# Reading the interface between a minibinder and a HigB toxin

The target is a bacterial HigB family toxin from a type II toxin-antitoxin system.

Target sequence: MRVFVKKTLRNYWLSHAETKSQLDSWYKVAVKSEWKNPHDIKAMYPKASIIANNRVVFDIVGGNYRLIVKFNYEFGWAFIRFIGTHSEYNNIDATEI

Starting minibinder: MEELVEEFSKLVAKSKKGKKAKKLLKKMLDVADKEFLSKGEDPDESDMEKVFQSAIEAIKKMQ

Structure prediction before any mutation:
């Protein structure tokens, strides 16, 4: 997948050091993977939530953080829409952000 | 970004030139990645929006 963009993840983990290992690992897996549909993602990330508008929600650091990614499977694109705490996630609409 | 991505996707879907458009954007994105890497920089969303905008303009000229 092509990820738009790593800088969003890097900036977050520079200010939230406990997220670095799992966000960097997620990025490395994503760029090496060719996910064709949500089932391919769910096979690698069984705890991920598949939601409307081509979005998937990933649990980071035991679910203390949430990563929302919008996918275009035809083009192999992954757009970073949100990275934040579980509390911040509860205040947004994951299908719209 | 999202509006530009949607506009590009619609242009690709409507045209027999869609495969050429996909190849052009892929090449432009690969060039951009290479340029940022040589500077030791990470592109942001605004940098990538410029690539999408340039690709859309190039495709419209092909029509």
């Amino acid at each position: 997948m092509r990820v738009f963009v790593k800088k969003t993840l890097r900036n977050y983990w520079l200010s939230h050091a406990e997220t670095k290992s799992q966000l960097d690992s997620w990025y490395k897996v994503a760029v090496k993977s060719e996910w064709k549909n949500p089932h391919d993602i769910k096979a690698m990330y069984p705890k991920a939530s598949i939601i409307a508008n081509n979005r998937v929600v990933f649990d980071i650091v035991g679910g203390n953080y949430r990563l929302i990614v919008k996918f275009n499977y035809e083009f192999g694109w992954a757009f970073i829409r949100f990275i934040g705490t579980h509390s911040e996630y509860n205040n947004i609409d994951a299908t719209e952000i | 970004m999202e509006e530009l991505v949607e506009e590009f996707s619609k242009l690709v879907a409507k045209s027999k030139k869609g495969k050429k458009a996909k190849k052009l954007l892929k090449k432009m994105l690969d060039v951009a990645d290479k340029e940022f890497l040589s500077k030791g920089e990470d592109p942001d969303e605004s940098d990538m929006e410029k690539v999408f905008q340039s690709a859309i303009e190039a495709i419209k000229k092909m029509q």

All structures and binding outcomes here are computed predictions, and none has been checked by experiment.

## The surface around target Phe4

Problem: Is the F8V, D44Y, M48V variant of the starting design, our first reference, worth pursuing for binding?

Solution: No, it is predicted to bind worse. Binder Phe8 rests against target Phe75 and Trp77, whereas the smaller Val8 only grazes Trp77. Binder Tyr44, in a loop, leans on target Lys7, and Val48 keeps methionine's contact with target Phe4. Lost aromatic packing may be the cost, but the trial cannot separate the mutations.

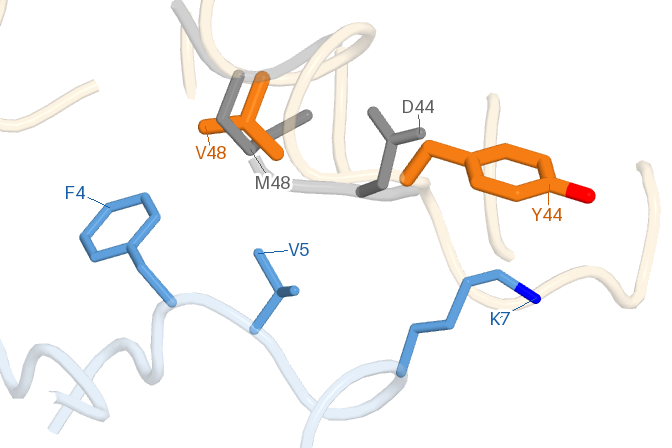
M48V and D44Y near target Phe4, Val5 and Lys7, with old side chains gray, new ones orange and target residues blue. Each close-up shows one of several predicted models, with close polar atoms joined by dashes; the text goes by what most predictions agree on, which may be fewer bonds.

Problem: True or false: the L29D variant binds the target less tightly than the reference does.

Solution: True, predicted binding is far weaker. Leu29, in the binder's second helix, lies against target Arg2 and Phe4. With aspartate there, the binder cannot be placed reliably. An acid might seem a good partner for arginine, but burying a charge beside an aromatic ring is probably costly, as is giving up leucine's nonpolar surface.

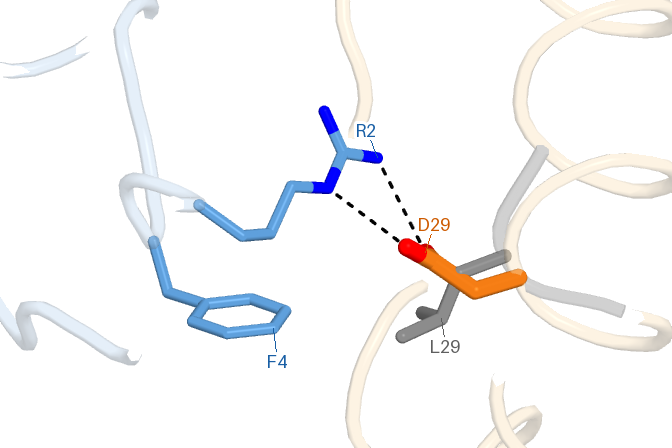
L29D beside target Arg2 and Phe4.

Problem: Is the M48Y variant a stronger binder?

Solution: Yes, it is predicted to be stronger, and it becomes the reference. Met48, in the binder's third helix, touches target Phe4. Tyrosine keeps that contact and also reaches target Val5, so its broad ring probably covers this hydrophobic patch more fully.

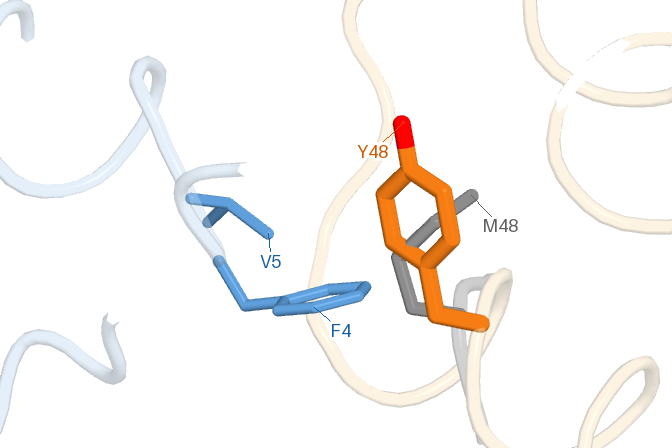
M48Y with target Phe4 and Val5.

Problem: Is the K22D, L29E, E45K variant worth pursuing for binding?

Solution: No, it is expected to bind far worse. In the reference, binder Lys22 forms a salt bridge with target Glu74, and binder Glu45 with target Arg81. The mutations reverse these binder charges and put an acid where Leu29 meets target Phe4. Any of them could be harmful, and no dependable bound structure emerges to help choose among them.

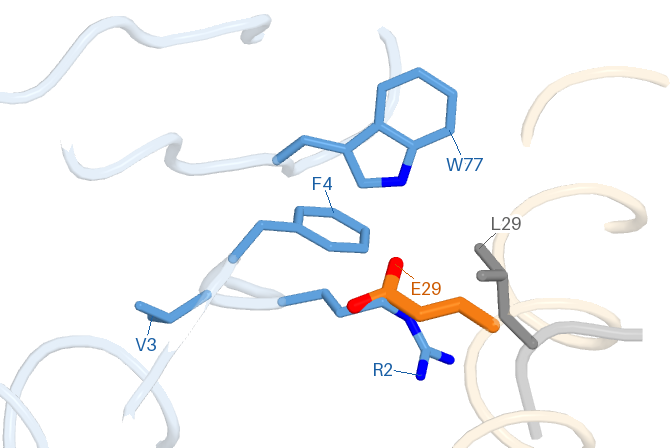
L29E laid onto the reference pose, near target Arg2, Val3, Phe4 and Trp77.

Problem: True or false: the L29E, D33Y, E45I variant binds less tightly than the reference.

Solution: True, its computed binding is much weaker. Binder Asp33 and Glu45 lose the charges that pair them with target Arg2 and Arg81, respectively, and the binder's Leu29 again becomes acidic. The bound arrangement is too uncertain to read new contacts from. The earlier L29D result makes L29E a suspect, though the other mutations may contribute.

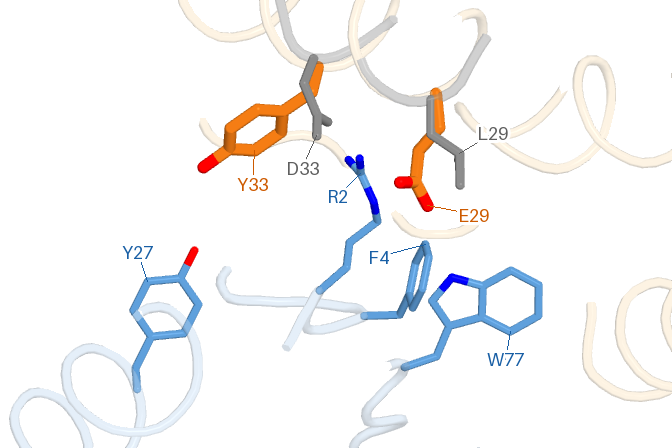
L29E and D33Y laid onto the reference pose, near target Arg2, Phe4, Tyr27 and Trp77.

Problem: Is the L29G variant a stronger binder?

Solution: No, it is predicted to be far weaker. Binder Gly29 loses target Phe4 and scarcely reaches Arg2. New contacts elsewhere, including binder Met1 with target Phe4 and Trp77, do not compensate. Because glycine adds no charge, leucine's packing seems to matter in itself, although glycine may also loosen the helix.

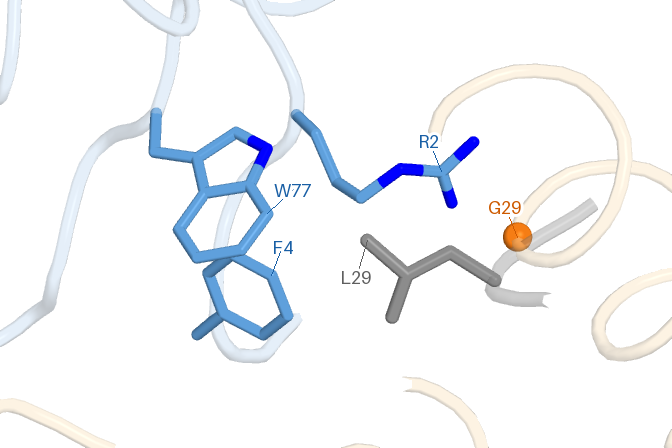
L29G near target Arg2, Phe4 and Trp77.

Problem: Is the F52Y variant worth pursuing for binding?

Solution: No, modelled binding is far worse. Phe52, in the binder's third helix, sits against target Phe4 and Trp77, and so does tyrosine. Elsewhere, binder Glu2 loses a salt bridge to target Arg55 while binder Met1 gains target Phe4. These contacts do not readily explain so large a drop. Perhaps the added hydroxyl is poorly accommodated in nonpolar surroundings.

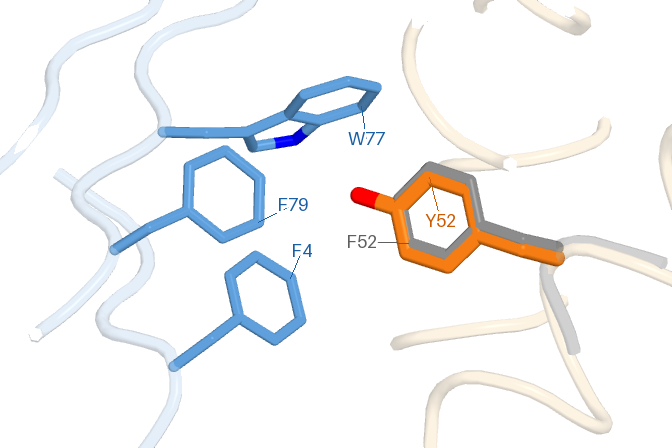
F52Y among target Phe4, Trp77 and Phe79.

## The target's strands and their charged residues

Problem: True or false: the E2S, L37Q, Y48M variant binds less tightly than the reference.

Solution: True, it is predicted to bind less tightly. Glu2, in the binder's first helix, pairs with target Arg55, Lys70 and Arg81, whereas serine only brushes Arg81. Returning binder position 48 to methionine gives up target Val5 and undoes an earlier gain. Binder position 37 has no lasting target contact either way, so the other mutations are likelier causes.

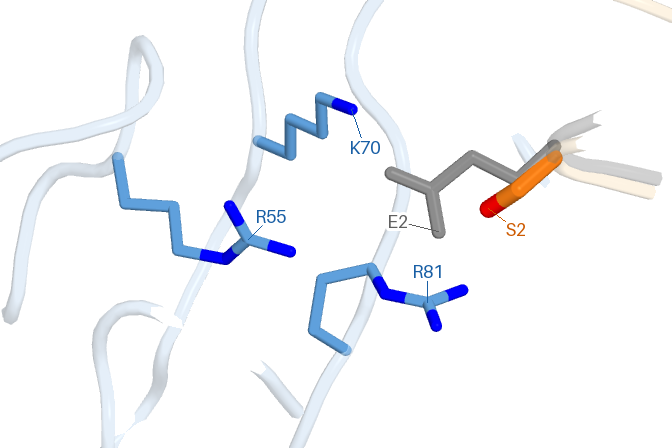
E2S facing target Arg55, Lys70 and Arg81.

Problem: Is the V5F, L29W, D30N variant a stronger binder?

Solution: No, it is a far weaker binder by prediction. Binder Trp29 keeps leucine's partners and adds target Trp77, but binder Phe52 loses target Phe4. Binder Phe5 lacks valine's contact with target Phe79, and binder Asn30 offers target Arg2 a hydrogen bond in place of a salt bridge. The larger rings may crowd the interface, though no single mutation can be blamed.

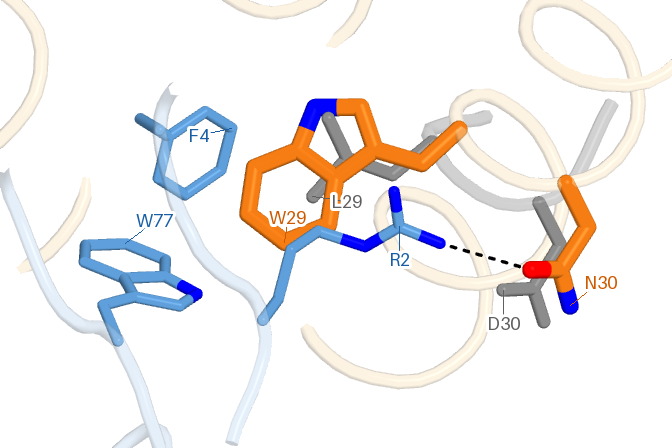
L29W and D30N with target Arg2, Phe4 and Trp77.

Problem: Is the S9V variant worth pursuing for binding?

Solution: Yes, it is predicted to bind better, and S9V joins M48Y in the reference. Ser9, in the binder's first helix, only skims target Asn72 and Phe75. Valine settles against target Phe75 and Trp77, whose rings probably suit its methyl groups better than a hydroxyl. The salt bridge from binder Glu2 to target Arg55 disappears here too, suggesting that it is dispensable.

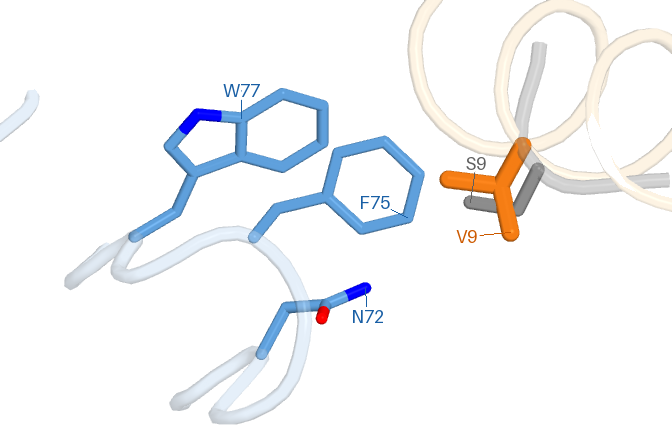
S9V beside target Asn72, Phe75 and Trp77.

Problem: True or false: the E2L, D33E, L37A variant binds less tightly than the reference.

Solution: False; it is computed to bind more tightly, and all three mutations are carried forward. Binder Glu2 forms salt bridges with target Lys70 and Arg81, while leucine lies against these residues and target Phe79. Lysine and arginine have hydrocarbon stems, so a basic patch can accept a nonpolar partner. Binder Glu33 keeps the salt bridge to target Arg2, and binder position 37 still makes no stable contact. E2L is a plausible source of the gain, but it is not tested alone.

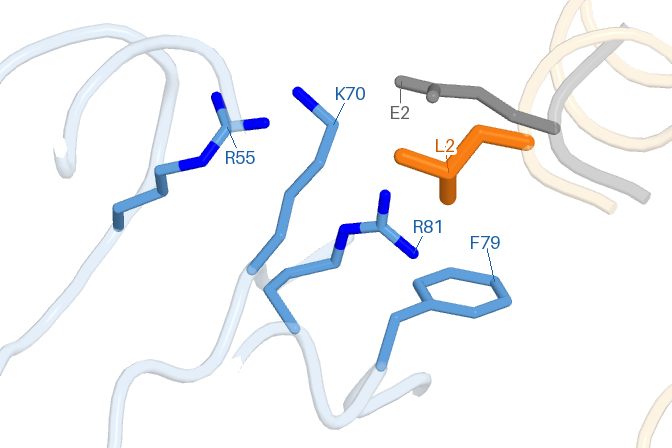
E2L near target Arg55, Lys70, Phe79 and Arg81.

Problem: Is the V12T, L29Q, D30E variant a stronger binder?

Solution: No, it is expected to be much weaker. Binder Gln29 still touches target Arg2 and Phe4 and even hydrogen-bonds to Arg2. However, binder Glu30 loses aspartate's salt bridge to that arginine, and binder Thr12 retains little of valine's contact with target Phe75. The new hydrogen bond apparently cannot offset these losses together with a polar amide beside target Phe4.

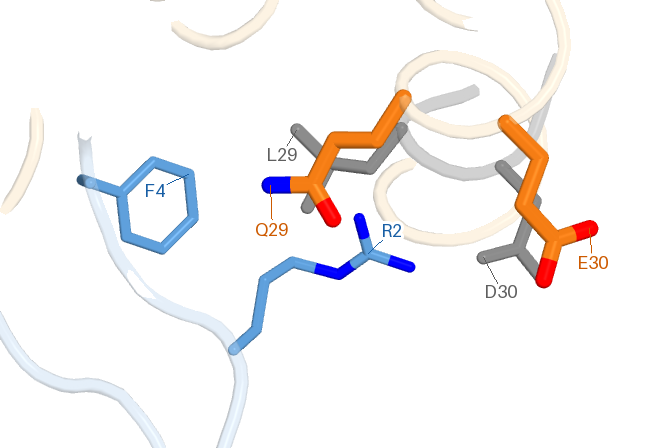
L29Q and D30E next to target Arg2 and Phe4.

Problem: Is the E33D variant worth pursuing for binding?

Solution: Not for binding, which is predicted to be about the same, so the reference keeps Glu33. Either acid reaches from the binder's second helix to pair with target Arg2, suggesting that length matters little here. This reversal also implies that D33E contributes little to the gain seen alongside E2L and L37A.

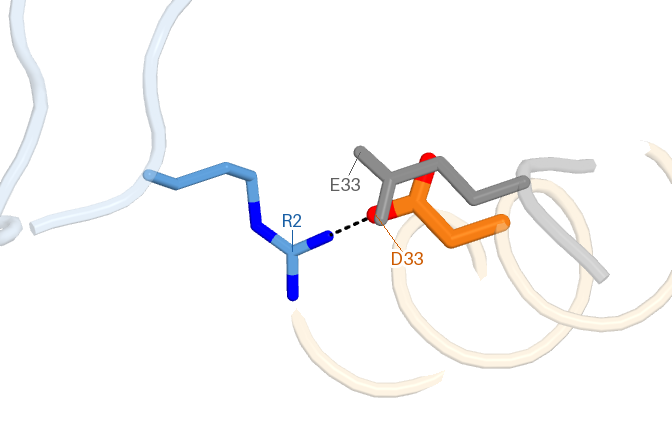
E33D with target Arg2.

## The aromatic patch around target Trp77 and Phe79

Problem: True or false: the E6Q, K22Y, F52M variant binds less tightly than the reference.

Solution: True, and the predicted loss is large. Binder Tyr22 keeps lysine's contact with target Phe75, hydrogen-bonds to its backbone and reaches target Trp77. Yet binder Met52 leaves target Phe4 and hardly meets Trp77, which binder Val9 also loses. Binder position 6 gives up only a faint contact with target Lys70. Removing the binder's Phe52 ring may outweigh the gains, though the effects are entangled.

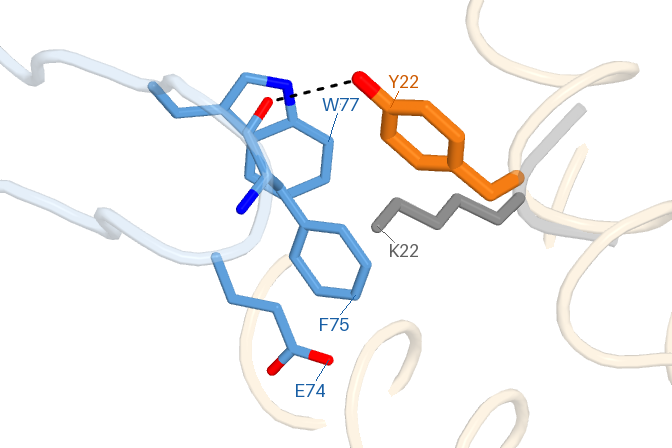
K22Y beside target Glu74, Phe75 and Trp77.

Problem: Is the L2W variant a stronger binder?

Solution: No, it is modelled as weaker. Binder Trp2 holds on to target Phe79 and Arg81 but loses leucine's contact with Lys70. Binder Lys26 also comes near target Arg2, bringing positive charges together. The bulky, rigid indole may fit less well than leucine and shift the binder.

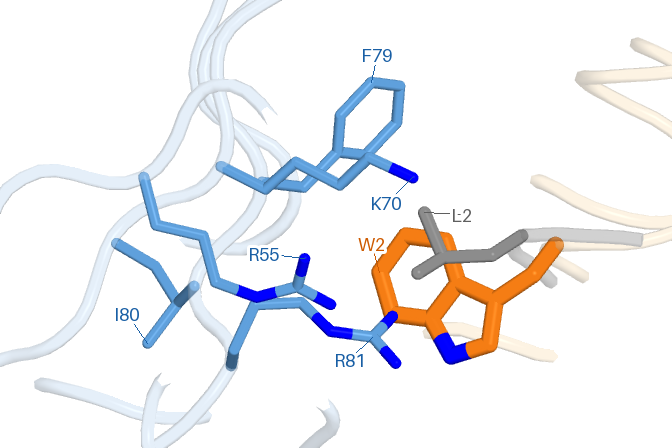
L2W among target Arg55, Lys70, Phe79, Ile80 and Arg81.

Problem: Is the F52H variant worth pursuing for binding?

Solution: No, it is predicted to bind far worse. Binder His52 stays against target Phe4 but loses Trp77, and a new hydrogen bond from binder Lys22 to the backbone of target Glu74 does not rescue it. With the tyrosine and methionine variants, this suggests that the site needs a nonpolar ring of phenylalanine's size.

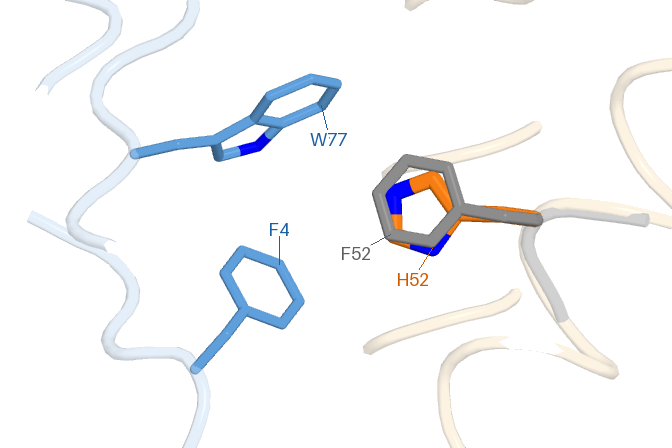
F52H with target Phe4 and Trp77.

## The whole interface

The best design carries E2L, S9V, D33E, L37A and M48Y. It is predicted to bind far better than the starting design, and its interface is modelled with confidence.

Final sequence: MLELVEEFVKLVAKSKKGKKAKKLLKKMLDVAEKEFASKGEDPDESDYEKVFQSAIEAIKKMQ

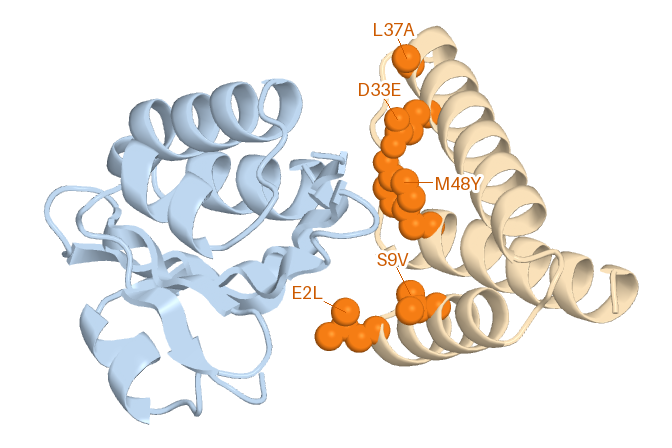
The final complex, with the target pale blue, the binder pale orange and side chains that differ from the start as orange spheres.

The predictions favor a binder that covers target Phe4, Phe75, Trp77 and Phe79 with closely fitting hydrophobic side chains. Binder Leu29 and Phe52 appear central: position 29 is best served by a medium-sized aliphatic side chain against target Arg2 and Phe4, and position 52 by a plain aromatic ring against target Phe4 and Trp77.

Around this core, the predictions reward extended packing: tyrosine at binder position 48 to reach target Val5, and a small hydrophobe, valine, at binder position 9 to meet target Phe75 and Trp77. Leucine at binder position 2 appears to suit target Lys70, Phe79 and Arg81. The best design also keeps acids at binder positions 30 and 33 for target Arg2, with either acid serving at 33, and at binder position 42 for target Arg10.

The changes to avoid in the binder, by these predictions, are aspartate or glycine at 29, a polar ring at 52 and tryptophan at 2. Glutamate, glutamine or tryptophan at 29, methionine at 52 and reversed charges at 22 and 45 also look unfavorable, though that evidence comes only from combined mutations.